Minibinder variants against a Burkholderia inclusion body protein

A phenylalanine on a target loop marked this site on the Burkholderia inclusion body protein, lying beside hydrophobic strand residues and ringed by charged side chains. The binder was a three-helix protein of 63 residues.

Target sequence: MGHREILAGAPATIEIVALFDVELILHDYPIKNNNTPQTATWIEHGPKSVKYAYLVAPEEYVEPDTNATPDLTIYGLTGDTVRWRGLSFSGNINHAGALVAIKPNGILHVLHFKGSPFDVPGSYLGYNIDKGEPYDIKQFLDNRIDSSVVGTGTDNYIVVFALMEVDRRTGNIGKIGYYQWDPKVTCHA

Starting binder: SRYENFRMFITFLADAYRLLDEDGQEALRRLEKAYKIFSEKLKDYPNLREFQKKILDRFKENV

This is the structural model for those sequences.
């Protein structure tokens, strides 16, 4: 109920995090012949495959029962920005996930995608858990894909993403594999 | 917001992975403390709370 009220005023930016269980994906779909986006490996998407990739969004814009699922229902207004990013189960430290492309899977009538992925300056706050105080602000460039809300209904997308092994000591990227999956987004007015 | 609390948990997760090779037991202690704090803040969002647990369990496999 509390997430269904439409906020008055300026258009919103609704962030969707595609969260990847990279270790499980790499276990079940080892990197082999999928070393380009064009050779991306399909991961399973169906009732039994809700275990690899999930869509997470802020609670004020999402139907609660759909949060952290591959089939997300959002409350968006025409003109809102829906901004997509990738994240791994290690916060992109030990393994990383980055979005490469979001492509139509059928006729799209909810989200309009205008461009290629882009980097956004971001920050996150380190936190001294023993004192309950922040202790660092870390700067980073974070890969994003933007879309605009243009209607209501359900769209199905093909999301192409890169999974990377990362040497957490040096930050060097090891093996890279490309994967794809077809989540849904439903928008209610 | 609960989403922001979930994102803060991910920050502690990243920090724990950075410490893992140097002191895996301390990394786990810090992450478990964060889990206790942020899981309470997500008690009315069971999907996200379950997800935090899954992430913690995955980290434990790496210790």
């Amino acid at each position: 109920m509390g997430h269904r009220e439409i906020l008055a005023g300026a258009p919103a930016t609704i962030e969707i995090v595609a969260l990847f269980d990279v270790e499980l994906i790499l276990h079940d779909y080892p990197i082999k012949n999928n070393n380009t986006p064009q050779t991306a490996t399909w991961i399973e998407h169906g009732p039994k495959s809700v275990k690899y990739a999930y869509l997470v969004a802020p609670e004020e814009y999402v139907e609660p029962d759909t949060n952290a699922t591959p089939d997300l229902t959002i409350y968006g207004l025409t003109g809102d920005t829906v901004r997509w990013r990738g994240l791994s189960f290690s916060g992109n430290i030990n393994h990383a996930g980055a979005l490469v492309a979001i492509k139509p899977n059928g006729i799209l009538h909810v989200l309009h995608f205008k461009g290629s992925p882009f980097d956004v300056p971001g920050s996150y706050l380190g936190y001294n858990i023993d004192k309950g105080e922040p202790y660092d602000i870390k700067q980073f460039l974070d890969n994003r894909i933007d879309s605009s809300v243009v209607g209501t209904g359900t769209d199905n997308y093909i999301v192409v993403f890169a999974l990377m092994e990362v040497d957490r000591r040096t930050g060097n990227i090891g093996k890279i594999g490309y994967y794809q999956w077809d989540p849904k987004v439903t928008c209610h007015a | 917001s609960r989403y922001e609390n979930f994102r803060m948990f991910i920050t502690f997760l990243a920090d724990a992975y950075r410490l893992l090779d140097e002191d895996g037991q301390e990394a786990l202690r810090r992450l478990e403390k964060a889990y206790k704090i942020f899981s309470e803040k997500l008690k009315d969002y069971p999907n996200l709370r379950e997800f935090q647990k899954k992430i913690l369990d995955r980290f434990k496999e790496n210790v």

All structures and effects on binding came from computational prediction, not from measurement. Each variant was made from the working design, the best one so far, and its changes were carried forward only where stated. Changed residues always belong to the binder.

1. Ser1→His + Ile10→Leu + Thr11→Leu altered residues that only grazed the target, at Glu59, Leu87/Gly91 and Tyr124 through Gly126, respectively. The predicted grip loosened. The variant could not be placed reliably on the target, and such light original contacts did not explain the loss.

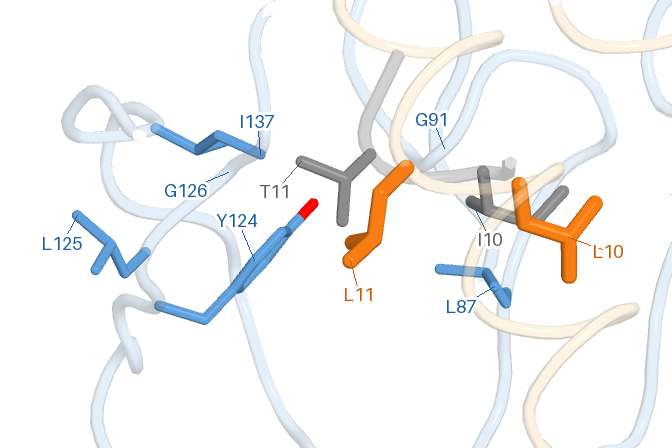
Ile10→Leu and Thr11→Leu near target Leu87, Gly91 and Tyr124, with old side chains gray, new ones orange and target residues blue. The close-ups each come from a single predicted structure, whose polar contacts are dashed; the discussion ignores those that don't recur across predictions.

2. Leu20→Ile + Lys54→Leu replaced a leucine resting on target Arg168 and a lysine that hydrogen-bonded to target Tyr54 and lay against Phe89. Predicted affinity declined from the working design. No dependable binding pose emerged. Leucine cannot make the lysine's hydrogen bond, which may have contributed.

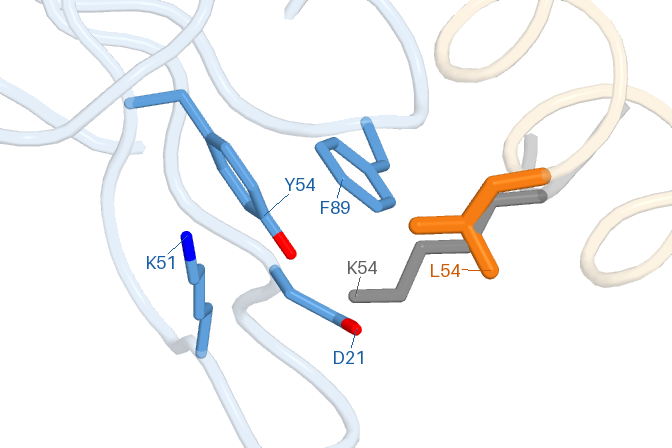
Lys54→Leu beside target Asp21, Tyr54 and Phe89.

3. Ala14→Pro + Tyr17→His + Leu20→Glu changed first-helix residues touching target Ile93, Ser90/Ile93/Asn94 and Arg168, respectively. Afterwards, the binder was expected to bind far more loosely. Its placement was uncertain. Proline may have distorted the helix, although the other changes also altered packing side chains.

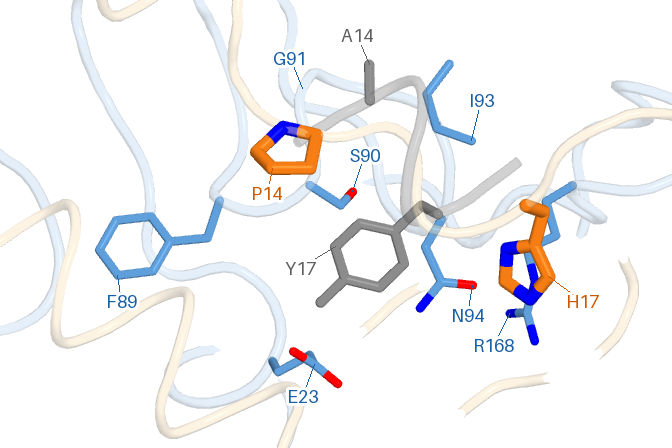
Ala14→Pro and Tyr17→His, laid onto the earlier pose, near target Ser90, Ile93 and Asn94.

4. Asp21→Leu + Ile37→Asn + Tyr45→Arg involved a salt bridge to target Arg168 and packing against target Ile129 and Glu59, respectively. The modelled grip weakened. New contacts could not be assigned, but losing the acid or either packing side chain was a plausible cost.

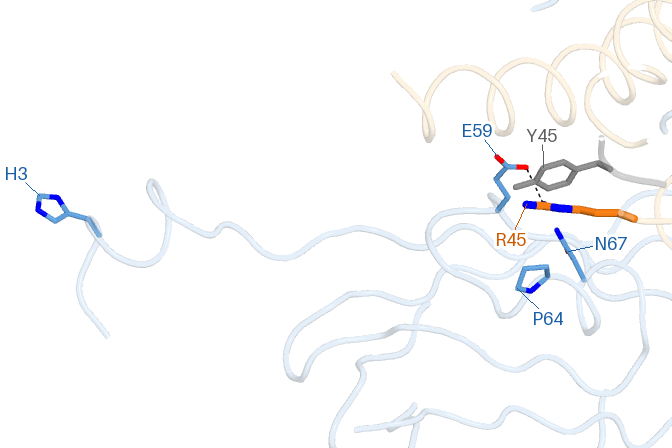
Tyr45→Arg near target Glu59, Pro64 and Asn67.

5. Asp21→Glu + Arg58→Leu changed two salt-bridging residues, the first paired with target Arg168 and the second with the target's own Asp21. Computed affinity fell far below the working design. The complex was poorly defined. Glutamate kept its position's charge, so placing leucine beside a target acid seemed the likelier cause, though it was not tested alone.

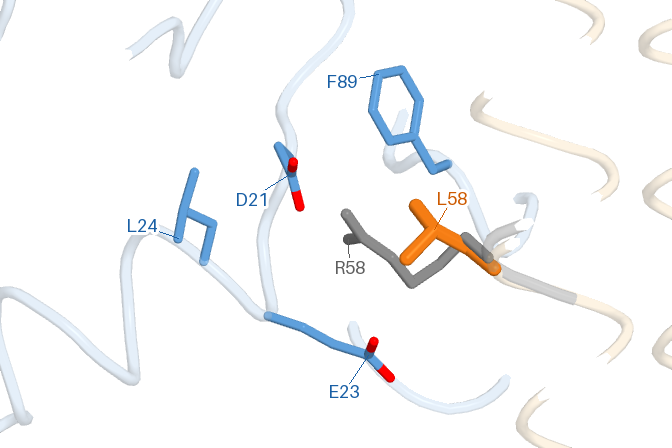
Arg58→Leu facing target Asp21, Glu23 and Phe89.

6. Leu20→Tyr + Arg29→His + Tyr45→Arg replaced residues that leaned on target Arg168, paired with target Asp130 and lay against target Glu59, respectively. The binder was then predicted to bind more loosely. With no trustworthy pose, the loss could not be traced to any one change.

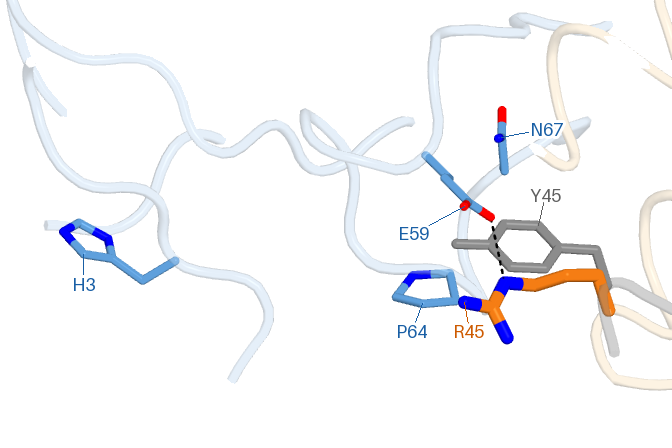
Tyr45→Arg with target His3, Glu59, Pro64 and Asn67.

7. Leu13→Val + Ala34→Gly shortened a leucine packed against target Ser90 and an alanine that just reached target Ile129. The predicted grip tightened greatly, and this became the working design. Val13 only brushed target Phe89 and Ser90, and Gly34 still skimmed Ile129. Binder Ile37 and Phe38 now met target Tyr127, and binder Asn47 packed against target Asp65, while the salt bridges to target Asp130 disappeared. The smaller residues may together have let the helices settle differently.

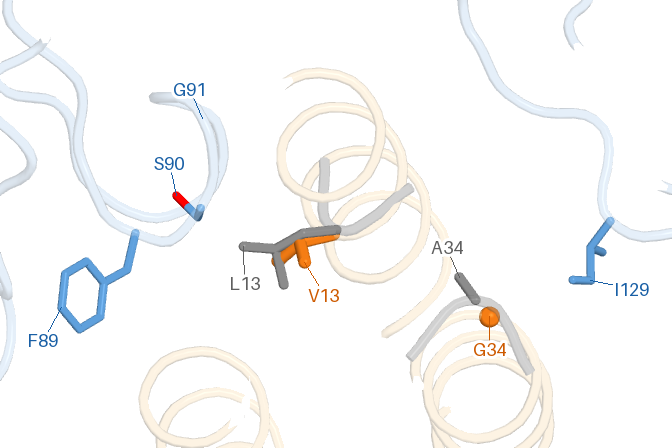
Leu13→Val and Ala34→Gly near target Phe89, Ser90 and Ile129.

8. Arg18→Asp + Tyr45→Trp + Asn47→Asp changed an arginine touching target Ile93, a tyrosine contacting target Glu59, Pro64 and Asn67, and an asparagine hydrogen-bonded to the target backbone at Asp65 and Asn67. Predicted affinity dropped steeply. No reliable pose was found. Aspartate lacks asparagine's hydrogen-bond donor and might also have been repelled by target Asp65.

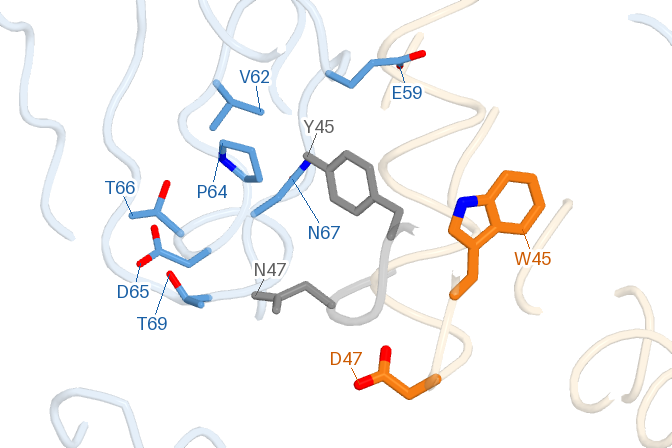
Tyr45→Trp and Asn47→Asp, laid onto the earlier pose, beside target Glu59, Asp65 and Asn67.

9. Tyr17→Met + Lys33→Arg replaced a ring lying across target Ser90, Ile93 and Asn94 and a lysine against target Ile129. Much looser binding was predicted. The new arrangement was unresolved, but flexible methionine may have covered that loop less well than a flat ring.

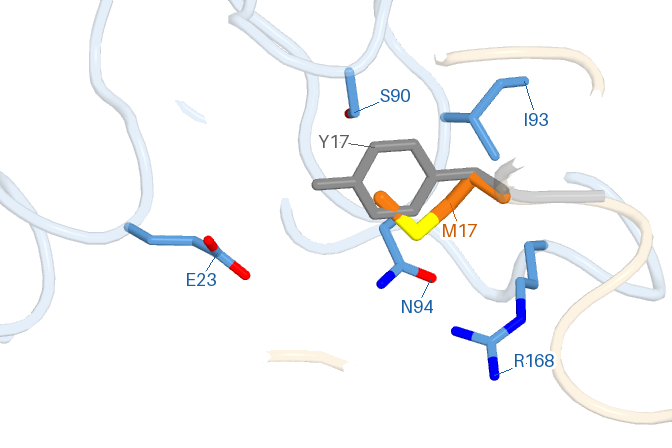
Tyr17→Met beside target Ser90, Ile93 and Asn94.

10. Phe6→Leu + Phe51→Gly removed two rings that shared target Leu19 and Val56, with Phe51 also reaching target Tyr54, Ala68 and Phe89. The computed grip loosened sharply. The binder found no convincing position. Glycine probably left this hydrophobic patch uncovered and may have destabilized the third helix, though the Phe6 change could also have mattered.

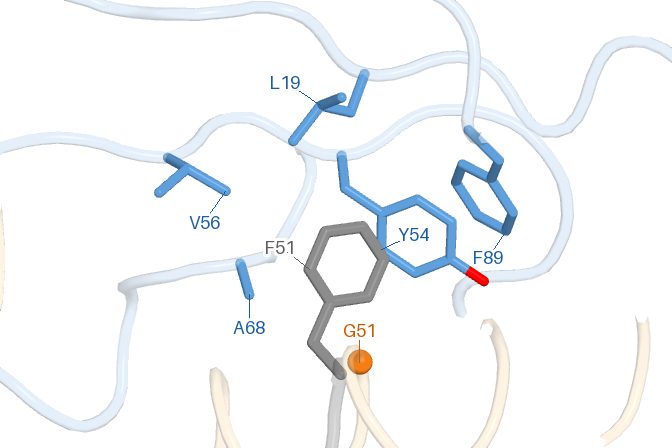
Phe51→Gly, laid onto the earlier pose, among target Leu19, Tyr54, Val56, Ala68 and Phe89.

11. Ala14→Lys + Phe51→His changed an alanine in faint contact with target Ser90 and Ile93, and the ring on the hydrophobic patch. Predicted affinity was about the same, so the working design stayed. Lys14 packed against target Gly91 and Ile93. His51 kept target Leu19, Tyr54 and Ala68 and hydrogen-bonded to the Ala68 backbone, but lost Val56 and Phe89. A smaller ring may have sufficed, or the changes may have offset each other.

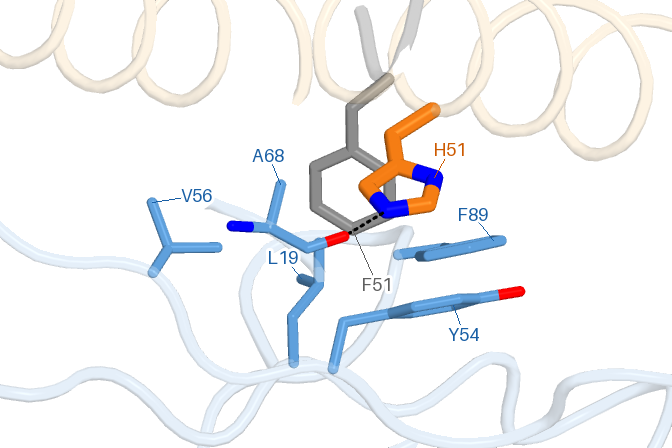
Phe51→His among target Leu19, Tyr54, Val56, Ala68 and Phe89.

12. Arg7→Val + Phe38→Leu replaced an arginine that paired with target Glu15 and touched Tyr124, and a ring against target Tyr127. The binder was then expected to bind far more weakly. Neither new residue held a lasting target contact, and binder Tyr3 and Tyr45 lost hydrogen bonds to target Glu15 and Asn67. Reduced packing on target Tyr127 or valine's poor fit in helices may have contributed.

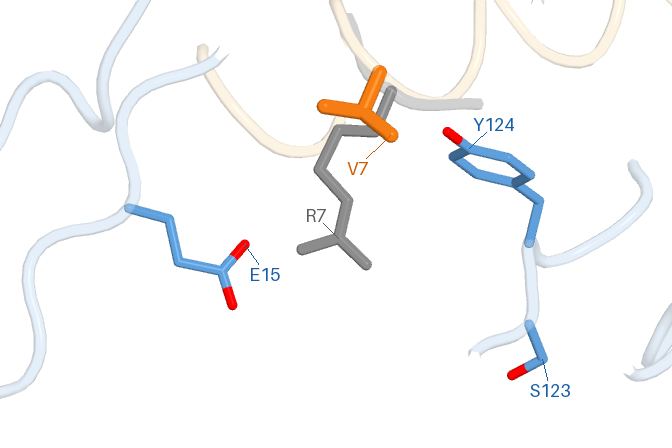
Arg7→Val near target Glu15 and Tyr124.

13. Met8→Ile + Leu20→Asp + Asn62→Arg involved packing against target Pro134 and Arg168 and a hydrogen bond to target Glu23, respectively. The predicted grip slackened. Ile8 met target Tyr127, Asp20 had no stable partner, and Arg62 scarcely reached Glu23. Offering opposite charges apparently did not replace the original contacts.

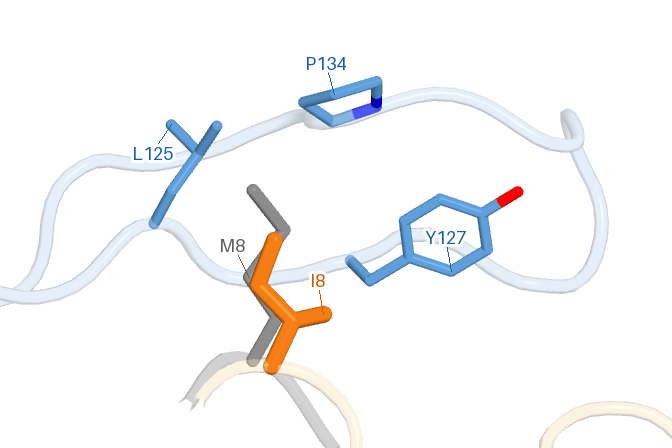
Met8→Ile near target Leu125, Tyr127 and Pro134.

14. Asn47→Ser + Ile55→Arg changed the asparagine bonded to the target backbone at Asp65 and Asn67, and an isoleucine against target Phe89. Modelled affinity declined greatly. The pose was too uncertain to interpret. Serine may have been too short to bridge the loop, and charged arginine a poor substitute for compact hydrophobic packing.

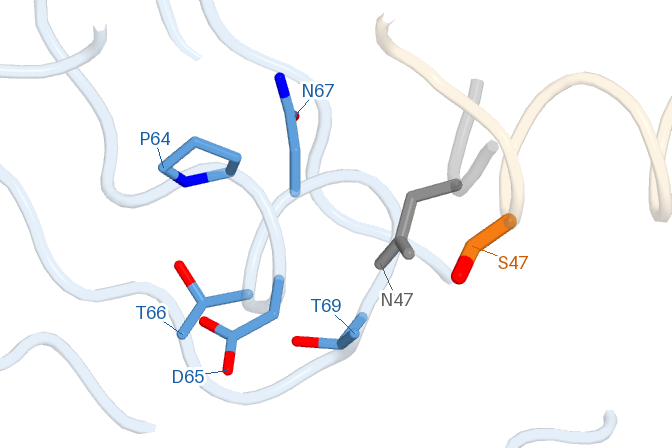
Asn47→Ser, laid onto the earlier pose, beside target Asp65, Thr66 and Asn67.

15. Phe6→Ile + Asp21→Ser + Asn47→Tyr replaced the partners of target Leu19/Val56, Arg168/Arg169 and Asp65/Asn67, respectively. Looser binding was predicted. Ile6 retained only Val56, Ser21 made no persistent contact, and Tyr47 lay against target Val50, Tyr54 and Thr69. Bonds to target Glu15 vanished as packing on Leu125 appeared, suggesting a shifted binder whose new contacts did not repay the losses.

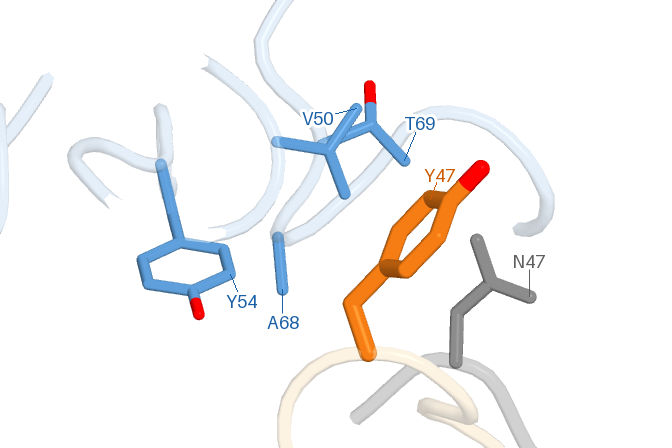
Asn47→Tyr near target Val50, Tyr54 and Thr69, with the old binder laid onto the new pose.

16. Arg2→Ala + Arg7→Met + Ala14→Gln changed residues that held target Glu59, engaged target Glu15 and Tyr124, and grazed target Ser90 and Ile93, respectively. The predicted grip tightened, and this became the working design. Ala2 kept the packing and backbone hydrogen bond with Glu59, while Met7 lost the salt bridge and only brushed target Arg85 and Leu87. Gln14 hydrogen-bonded to the target's Gly91 backbone and packed against Gly91 and Ile93. That closer fit was a plausible source of the gain, although no change was isolated.

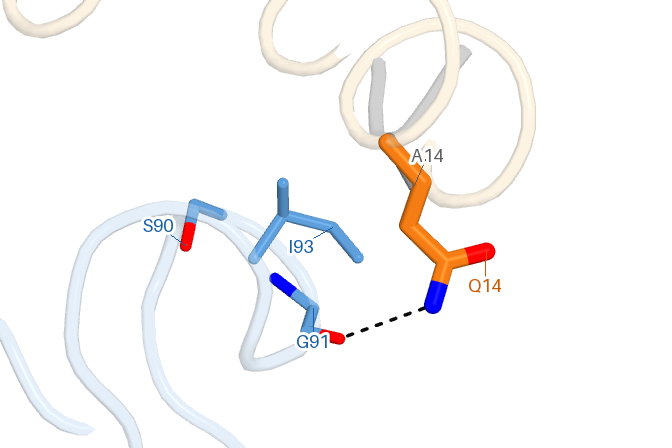
Ala14→Gln beside target Ser90, Gly91 and Ile93.

The best design overall was variant 16, carrying Arg2→Ala + Arg7→Met + Leu13→Val + Ala14→Gln + Ala34→Gly. It was predicted to bind far better than the start, with a confidently modelled interface.

Final binder: SAYENFMMFITFVQDAYRLLDEDGQEALRRLEKGYKIFSEKLKDYPNLREFQKKILDRFKENV

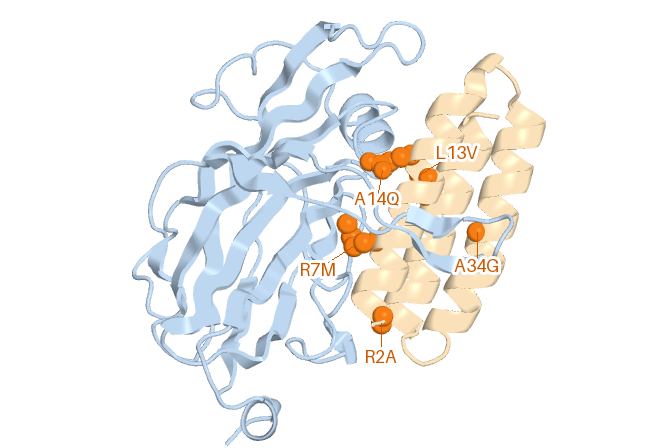
The final complex, with the target pale blue, the binder pale orange and side chains differing from the start as orange spheres.

The predictions favored hydrophobic cover over target Leu19, Tyr54, Val56 and Phe89, supplied by binder Tyr3, Phe6, Leu48, Phe51 and Ile55. Histidine at binder position 51 was tolerated alongside Lys14. Along the target loop from Ser90 to Asn94, they favored a small Val13, a hydrogen-bonding Gln14 and an aromatic Tyr17, with Gly34 accompanying Val13 in the neighboring helix.

At the edges, the favored binder offered the Asn47 amide to the target backbone, Leu20 and acidic Asp21 to target Arg168, and basic Arg58 to target Asp21 and Glu23. Salt bridges to target Glu15 and Asp130 appeared dispensable in the combinations kept. The predictions argued against proline in the first helix, removing the rings at binder positions 6, 17, 38 or 51, and replacing binder Leu20, Asp21, Tyr45, Asn47, Ile55 or Arg58. Because every variant combined changes, these single-position preferences remained inferences.